The starting design is a 90-residue minibinder that rests its first and third helices against the target, an Apea-like HEPN domain-containing protein from Sphingomonadaceae. All structures and binding effects described here are computed, and none has been measured.

Target sequence: MGKVGYDQFEGLRRLGQARAKLDDRAGIILTYHAALEREMDVMLARLLPRSEKLRGLGFGQKLSVLEAAWKGSADAGDKLGRALFRFNELRNAVAHGDRVKEVDEKLKLLTEAFDVILPGAAKVGDVELVAAGLVGFLADGPLNIDELKVSTGADRPSRARPLPSS

Starting design: MKKPNFDPLRKLIKLMKEIAGMEPEEQVEELVEFIREKLLDTADIEAGIIHGLIKAHVRLIYELEELEEKKEKALRKLDEAYEEVMREKQ

Predicted structure:
């Protein structure tokens, strides 16, 4: 359903008066959702030879392709994928006019998923910082696999290694 | 409870808002200086996130400038065509 300005037509104005108020954060969430989708498109173009064929897919479908095509560490891909999934859920809740309580729950889950990536960086409800961090992680974070694999080796174990004394 | 040093990401977001009115080249200079001043003391993971965010932001700055230039050119063409027609009507 395409958007029509609520004040442009009398019939739509009356429907708008009957609808529940949209969450105040909707503009920011929708804007960053579009930014994240754009950055996913950029990453998919780096991973896949004919990524333009994905142009008709939605955010969730592109996310599934990104997760399947991910060439970095499984840990990094899972963390990024979970955070992007939670952002898409948050955007859907806002776009559907869900109640503030439901939007708050989705935002809490998103913040928790981001905390796994960058512990302590975002306060609960800080959607702008979370979105910016995810854009950065997706665009060219330290987990960009091609450069990291060349410098760190392909078989690095997940277990911690002791630090040398010197 | 000590906060991690994630002030750089928050400071970057604030900076990007503060410089949004500048010319694109000036915005880039501010962002380069932010990298030079802040990332030496920033954990590698956060520094990478910041680097990626700056690159995405700079790409957006120039894409918006290019689109604005295309829009202005199109509007000038429309104005010229309109005035040509109005002169012919005289």
């Amino acid at each position: 359903m395409g958007k029509v300005g609520y004040d442009q037509f009398e019939g739509l104005r009356r429907l708008g008066q009957a609808r529940a108020k949209l969450d105040d954060r909707a503009g920011i969430i929708l804007t960053y959702h579009a930014a994240l989708e754009r950055e996913m498109d950029v990453m998919l173009a780096r991973l896949l030879p004919r990524s333009e064929k994905l142009r008709g897919l939605g955010f969730g479908q592109k996310l599934s392709v990104l997760e399947a095509a991910w060439k970095g560490s499984a840990d990094a891909g899972d963390k990024l994928g979970r955070a992007l999934f939670r952002f898409n859920e948050l955007r859907n809740a806002v776009a559907h006019g869900d109640r503030v309580k439901e939007v708050d729950e989705k935002l809490k889950l998103l913040t928790e998923a981001f905390d796994v990536i960058l512990p302590g960086a975002a306060k609960v409800g800080d959607v702008e910082l979370v979105a910016a961090g995810l854009v950065g992680f997706l665009a060219d974070g330290p987990l960009n696999i091609d450069e990291l694999k060349v410098s760190t080796g392909a078989d690095r174990p997940s277990r911690a290694r002791p630090l040398p004394s010197s | 409870m000590k906060k991690p040093n994630f002030d750089p990401l928050r400071k970057l977001i604030k900076l990007m808002k503060e410089i949004a009115g500048m010319e694109p080249e000036e915005q880039v200079e501010e962002l380069v200086e932010f990298i030079r001043e802040k990332l030496l003391d920033t954990a590698d993971i956060e520094a990478g996130i910041i680097h990626g965010l700056i690159k995405a932001h700079v790409r957006l700055i120039y894409e918006l400038e290019e689109l604005e230039e295309k829009k202005e050119k199109a509007l000038r063409k429309l104005d010229e065509a309109y005035e040509e027609v109005m002169r012919e009507k005289q």

On binder helix 1, Leu9 and Ile13 pack around the target's Leu129, while Arg10 and Lys17 form salt bridges with its Asp126 and Glu128. On helix 3, Ile49 lies against the target's Leu118, Gly133, Gly136 and Phe137, and Leu53 against its Ala132 and Val135. The binder's Lys55, Arg59 and Glu63 pair with the target's Asp140, Glu39 and Arg38, respectively. Each variant mutates the binder and is compared with the baseline, the best design so far.

What happens on changing Leu60 to Phe in helix 3 and Glu83 to Asp in helix 4? Neither original residue has a steady contact with the target.

Result: Predicted binding is much stronger, and this variant becomes the baseline. Phe60 packs on the target's Arg38, while Asp83 makes no steady contact. The binder's Pro4 and Phe6 also gain nonpolar contacts. An aromatic ring suits arginine's broad side chain, making Phe60 the likelier contributor, though it is not tested alone.

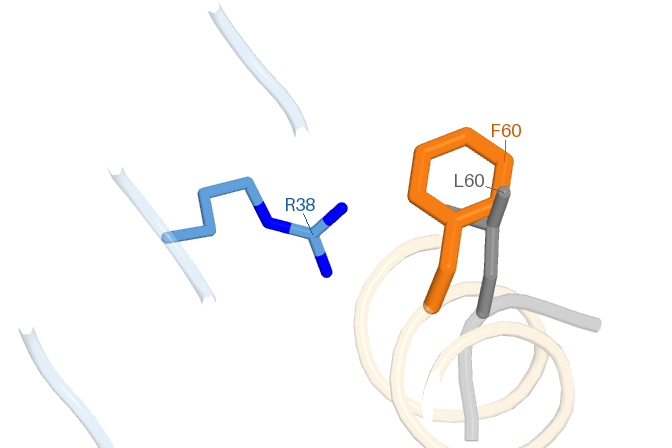
Leu60 to Phe beside the target's Arg38, with the old side chain gray, the new one orange and target residues blue. Dashes in these pictures mark polar contacts in a single prediction; the text goes by what most predictions agree on, which may be fewer bonds.

How do Pro4 to Ser and Ile49 to Met fare? Pro4, in the binder's opening loop, touches the target's Leu118, and Ile49 covers the patch from Leu118 to Phe137.

Result: The variant is far inferior by the score. Ser4 loses its contact, Met49 reaches the target's Phe114 and Ile117 but leaves Gly136, and the binder shifts. The longer methionine may fit this patch poorly, or the loop may miss proline's rigidity.

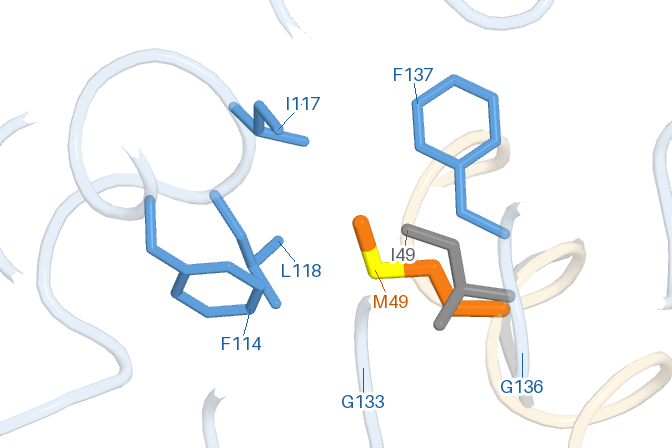
Ile49 to Met near the target's Phe114, Ile117, Leu118 and Phe137, with the old binder laid onto the new pose.

What follows from Phe6 to Gly with Ile45 to Glu? Phe6, in the opening loop, spans the target's Leu118 to Ala121, Val124 and Leu129. Ile45, on helix 3, also packs on Leu118.

Result: The pair is predicted to diminish binding greatly, and no reliable binding arrangement emerges. Removing a ring while placing a charge beside the target's leucine plausibly disrupts this nonpolar region.

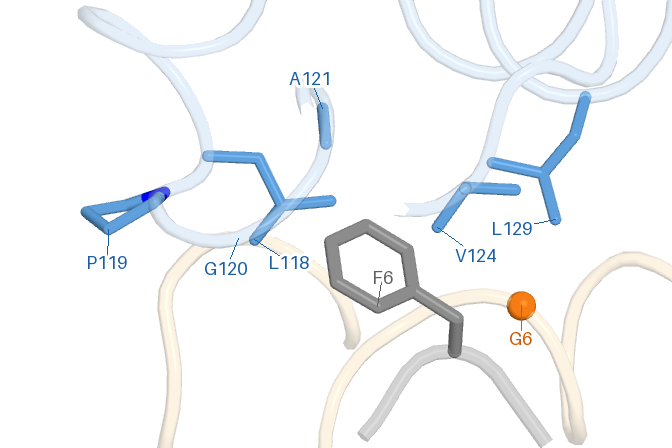
Phe6 to Gly near the target's Leu118 to Ala121, Val124 and Leu129, with the variant laid onto the earlier pose.

What about Glu46 to Thr and Arg59 to Gln, both on helix 3? Glu46 grazes the target's Leu118, while Arg59 pairs with its Glu39 and packs on Val42.

Result: This is expected to be a much weaker binder. Thr46 still grazes Leu118, but Gln59 only brushes the target's Glu39 and Arg161, and the binder moves. Losing the salt bridge is a likely cause.

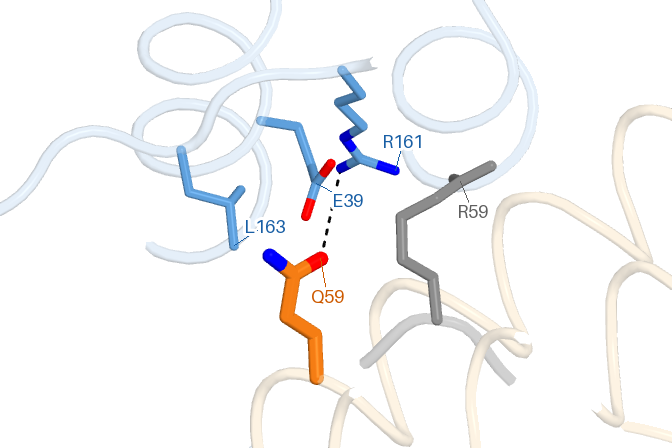
Arg59 to Gln near the target's Glu39, Arg161 and Leu163, with the old binder laid onto the new pose.

How does the binder respond to Pro4 to Gln and Ile13 to Leu? Pro4 contacts the target's Leu118, and Ile13 its Glu128, Leu129 and Ala132.

Result: Predicted binding is weaker. Gln4 has no steady partner, Leu13 no longer packs on Glu128, and the pose shifts. Either the polar loop residue or leucine's different branching could be responsible.

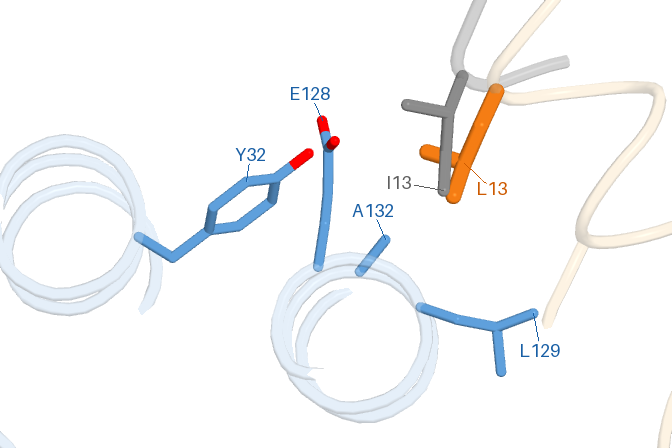
Ile13 to Leu beside the target's Tyr32, Glu128, Leu129 and Ala132.

What comes of Phe6 to Leu with Leu53 to Asp? Phe6 covers the target's loop around Ala121, and Leu53 rests on its Ala132 and Val135.

Result: These mutations are predicted to be strongly deleterious. In a shifted pose, Leu6 keeps only the target's Leu118, Ala121 and Leu129, and Asp53 only Ala132. Aspartate may be costly here because it sheds water without gaining a positive partner.

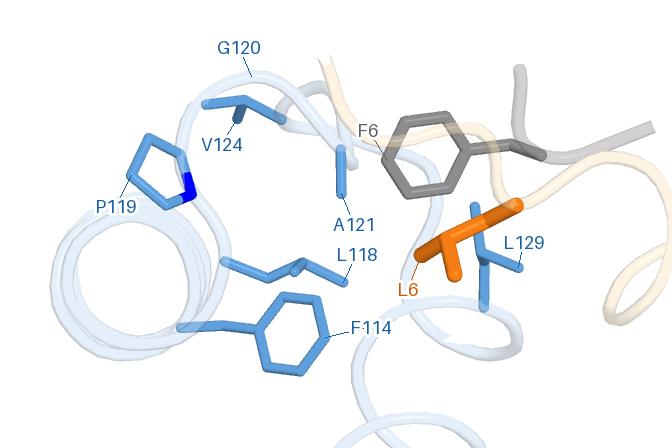
Phe6 to Leu among target residues including Leu118, Ala121, Val124 and Leu129.

What do Gly52 to Asp and Arg59 to Thr do? Gly52, on helix 3, lightly touches the target's Gly136, Ala139 and Asp140, and Arg59 bridges to its Glu39.

Result: The variant is far inferior by the score and cannot be placed on the target with confidence. Aspartate may crowd the target helix or repel Asp140, and threonine cannot supply arginine's charge.

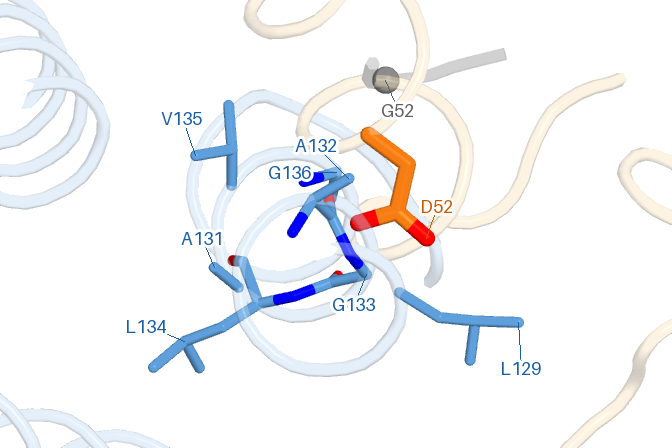
Gly52 to Asp near the target's Ala132, Gly133, Val135 and Gly136, with the variant laid onto the earlier pose.

What is the effect of Asp7 to Lys in helix 1 and Glu66 to Gly in a loop? Neither starting residue holds a steady target contact.

Result: The pair is predicted to boost binding, and both mutations enter the baseline. Neither new residue engages the target, but the binder's Arg10 regains its salt bridge with the target's Asp126. A less negative binder might suit this acidic neighborhood, although direct contacts do not explain the gain.

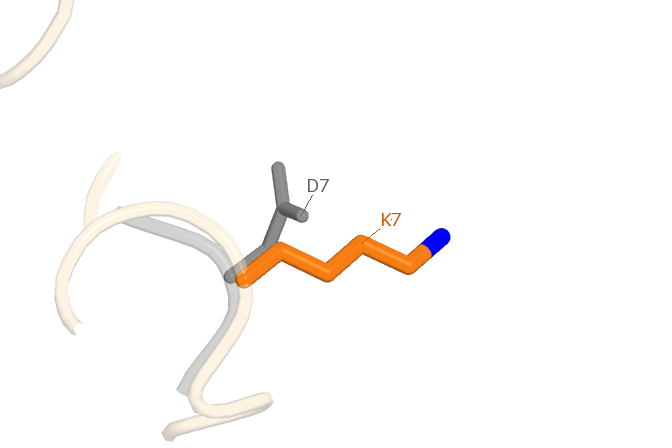
Asp7 to Lys, with no target residue close enough to be drawn.

How does Pro4 to Ala work alongside Gly48 to Lys? Pro4 lies on the target's Leu118, and Gly48, on helix 3, skims its Gly136, Asp140 and Leu143.

Result: The combination is predicted to be neutral, so the baseline stays. Ala4 keeps the Leu118 contact, and Lys48 packs on the target's Gly141. A small nonpolar residue seems sufficient at position 4, even without proline's rigidity.

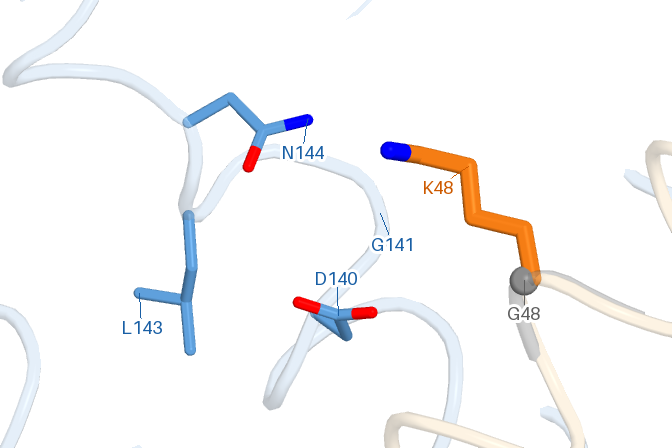
Gly48 to Lys near the target's Asp140, Gly141, Leu143 and Asn144.

What happens with Leu9 to Ala and Ile49 to Ala? Leu9 packs on the target's Leu129, and Ile49 on its Leu118, Gly133, Gly136 and Phe137.

Result: Predicted binding is far weaker. Ala9 hardly reaches Leu129, Ala49 retains only Gly136 and Phe137, and the binder repositions. Trimming both side chains probably leaves the hydrophobic center underfilled.

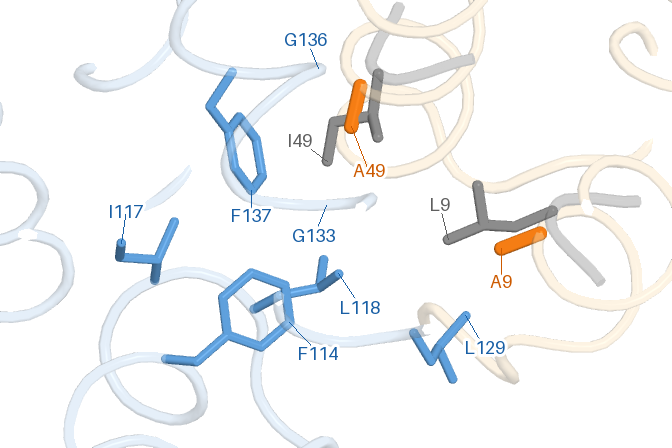
Ile49 to Ala and Leu9 to Ala near the target's Leu118, Leu129, Gly133 and Phe137.

How does Phe6 to Gly behave with Glu63 to Asp? Phe6 spreads over the target's Leu118 to Ala121, Val124 and Leu129, while Glu63 has no steady contact in this baseline.

Result: The variant is about level by the score and is not kept. Gly6 just brushes the target's Ala121 and Leu129, Asp63 stays free, and the pose shifts. Despite its many contacts, the ring appears dispensable here. That casts suspicion on Glu45 and Asp53 in the earlier Phe6 variants, though their baseline differed.

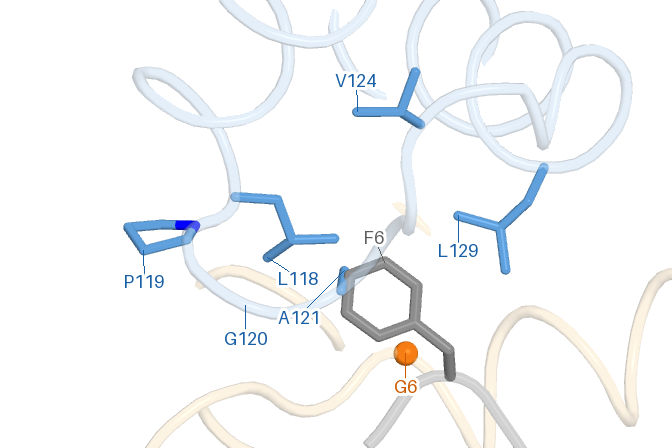
Phe6 to Gly beside the target's Leu118 to Ala121, Val124 and Leu129.

What about Asp79 to Ser and Glu80 to Val on helix 4? Asp79 has no steady partner, and Glu80 grazes the target's Arg159.

Result: Predicted binding is essentially unchanged, and the baseline stands. Neither replacement makes a steady contact, suggesting that these positions are peripheral.

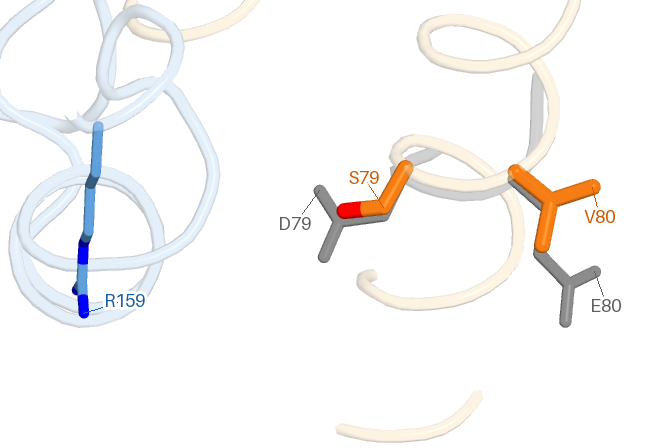
Asp79 to Ser and Glu80 to Val, with the target's Arg159.

What does Phe6 to Gly do when paired with Phe60 to Glu? Phe6 covers the target's loop around Ala121, and Phe60 lies on its Arg38.

Result: This variant is expected to be a weaker binder. The pose shifts and Gly6 makes only glancing contacts, while Glu60 packs on Arg38 and forms a salt bridge with it. Since Gly6 was tolerated on this baseline, the comparison suggests that position 60 prefers a nonpolar surface to a complementary charge.

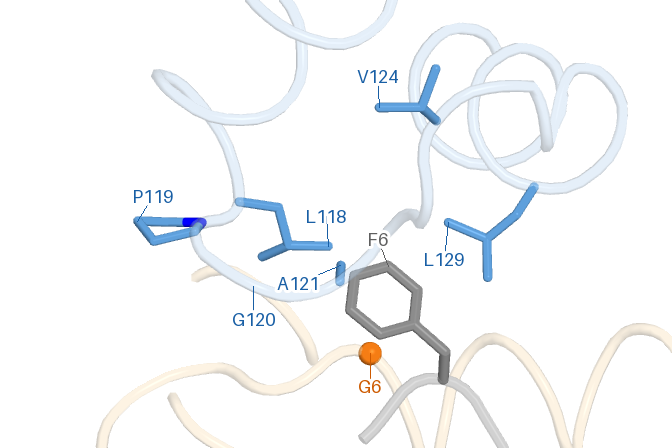
Phe6 to Gly next to the target's Leu118 to Ala121, Val124 and Leu129.

How do Gly21 to Asn and Asp83 to Glu compare? Gly21 sits in a loop with no steady target contact, and Asp83 brushes the target's Arg159.

Result: The mutations are predicted to be neutral and are not adopted. Neither new residue engages the target. Restoring Glu83 at no apparent cost supports Phe60 as the source of the first gain.

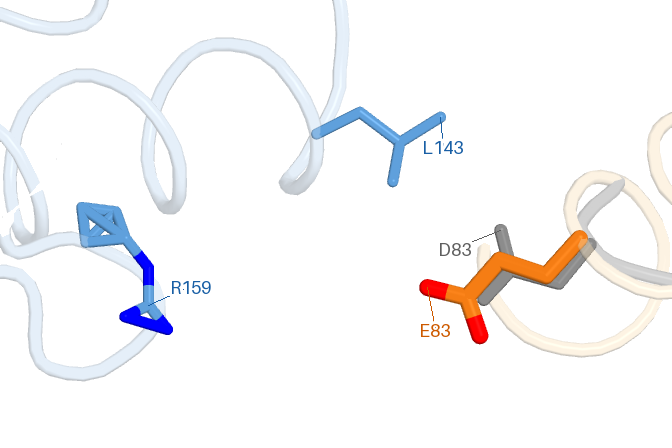
Asp83 to Glu, with the target's Leu143 and Arg159.

What follows from Phe60 to Ile with Glu80 to Ser? Phe60 packs on the target's Arg38, and Glu80 lightly touches its Arg159.

Result: The variant is comparable by the score, leaving the baseline in place. Ile60 still packs on Arg38, and Ser80 has no steady contact. An aromatic ring therefore seems optional, although the original leucine shows that not every nonpolar shape makes this contact.

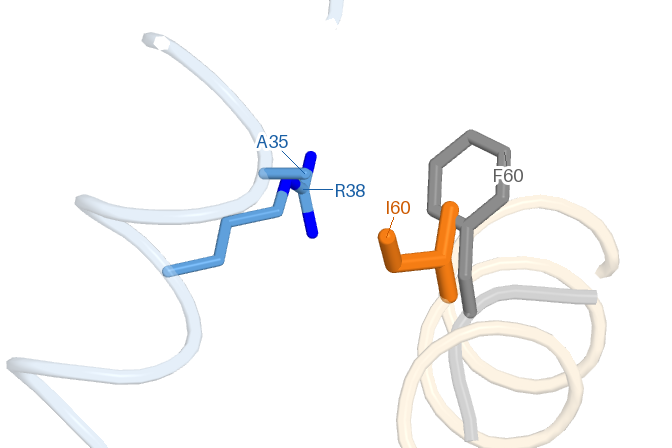
Phe60 to Ile beside the target's Ala35 and Arg38.

What comes of Arg59 to Val and Phe60 to Gln? These neighbors engage the target's Glu39 and Val42, and its Arg38, respectively.

Result: The pair is predicted to diminish binding. Val59 loses its partners, Gln60 scarcely meets Arg38, and the binder shifts, loosening its opening loop from the target's Leu118. Losing the salt bridge and the adjacent packing may both contribute.

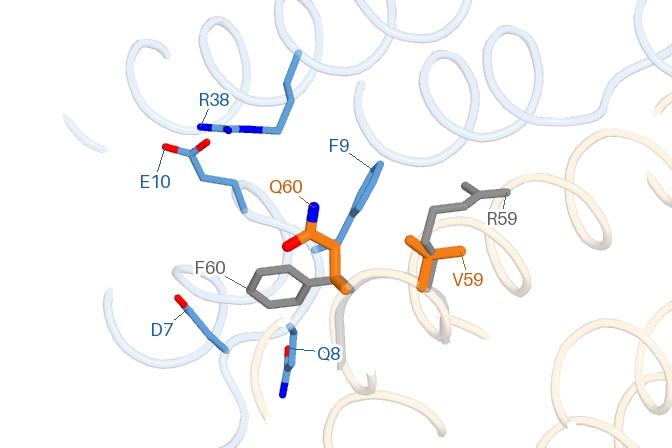
Arg59 to Val and Phe60 to Gln near the target's Asp7 to Glu10 and Arg38, with the old binder laid onto the new pose.

How do Leu53 to Thr and Glu80 to Pro fare? Leu53 packs on the target's Ala132 and Val135, and Glu80 skims its Arg159.

Result: Predicted binding is about the same, so neither is retained. In a shifted pose, Thr53 packs on Ala132 and hydrogen-bonds to the target backbone at Ala132 and Gly136, while Pro80 makes no steady contact. Those bonds may offset the lost packing on Val135.

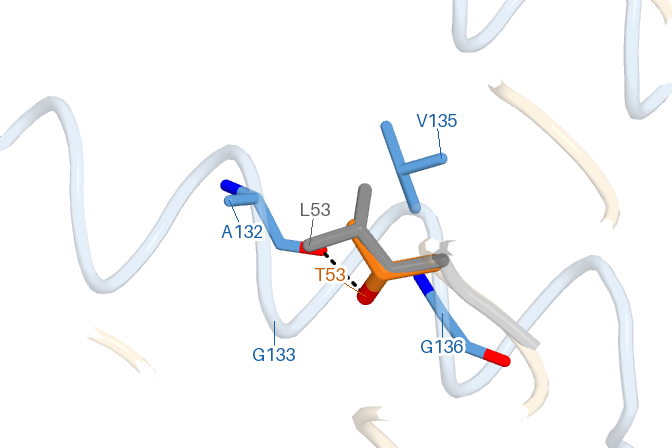
Leu53 to Thr beside the target's Ala132, Gly133, Val135 and Gly136.

The best design overall carries Asp7 to Lys, Leu60 to Phe, Glu66 to Gly and Glu83 to Asp. It is far superior to the start by the score, and its interface is predicted with confidence.

Final design: MKKPNFKPLRKLIKLMKEIAGMEPEEQVEELVEFIREKLLDTADIEAGIIHGLIKAHVRFIYELEGLEEKKEKALRKLDEAYDEVMREKQ

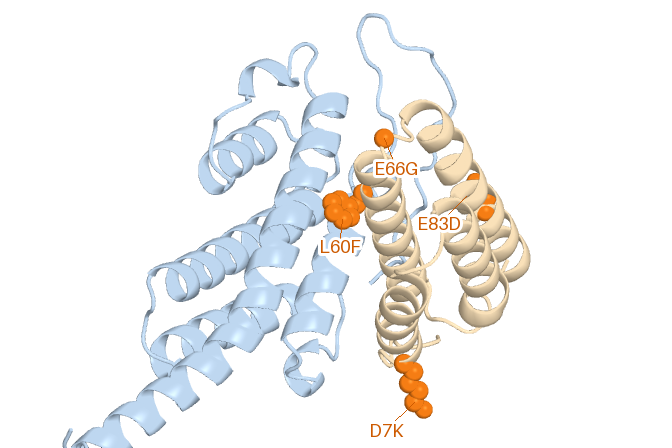
The final complex, with the target pale blue, the binder pale orange and the side chains that differ from the start as orange spheres.

Although paired mutations leave individual roles uncertain, the predictions favor a well-filled hydrophobic center: the binder's Leu9 and Ile13 on the target's Leu129, Ile45 on Leu118, and Ile49 between Leu118 and Phe137. Binder position 53 accepts leucine or a hydrogen-bonding threonine, and position 4 proline or alanine. Phe6 covers much of the target but can be spared in at least one setting.

At the edges, the predictions favor the binder's Arg59 against the target's Glu39, and phenylalanine or isoleucine at position 60 against its Arg38. The binder's Arg10 and Lys17 supply positive partners for the target's Asp126 and Glu128. They disfavor variants with acidic residues at binder positions 45, 52, 53 or 60, with Arg59 replaced, or with Leu9 and Ile49 shortened together.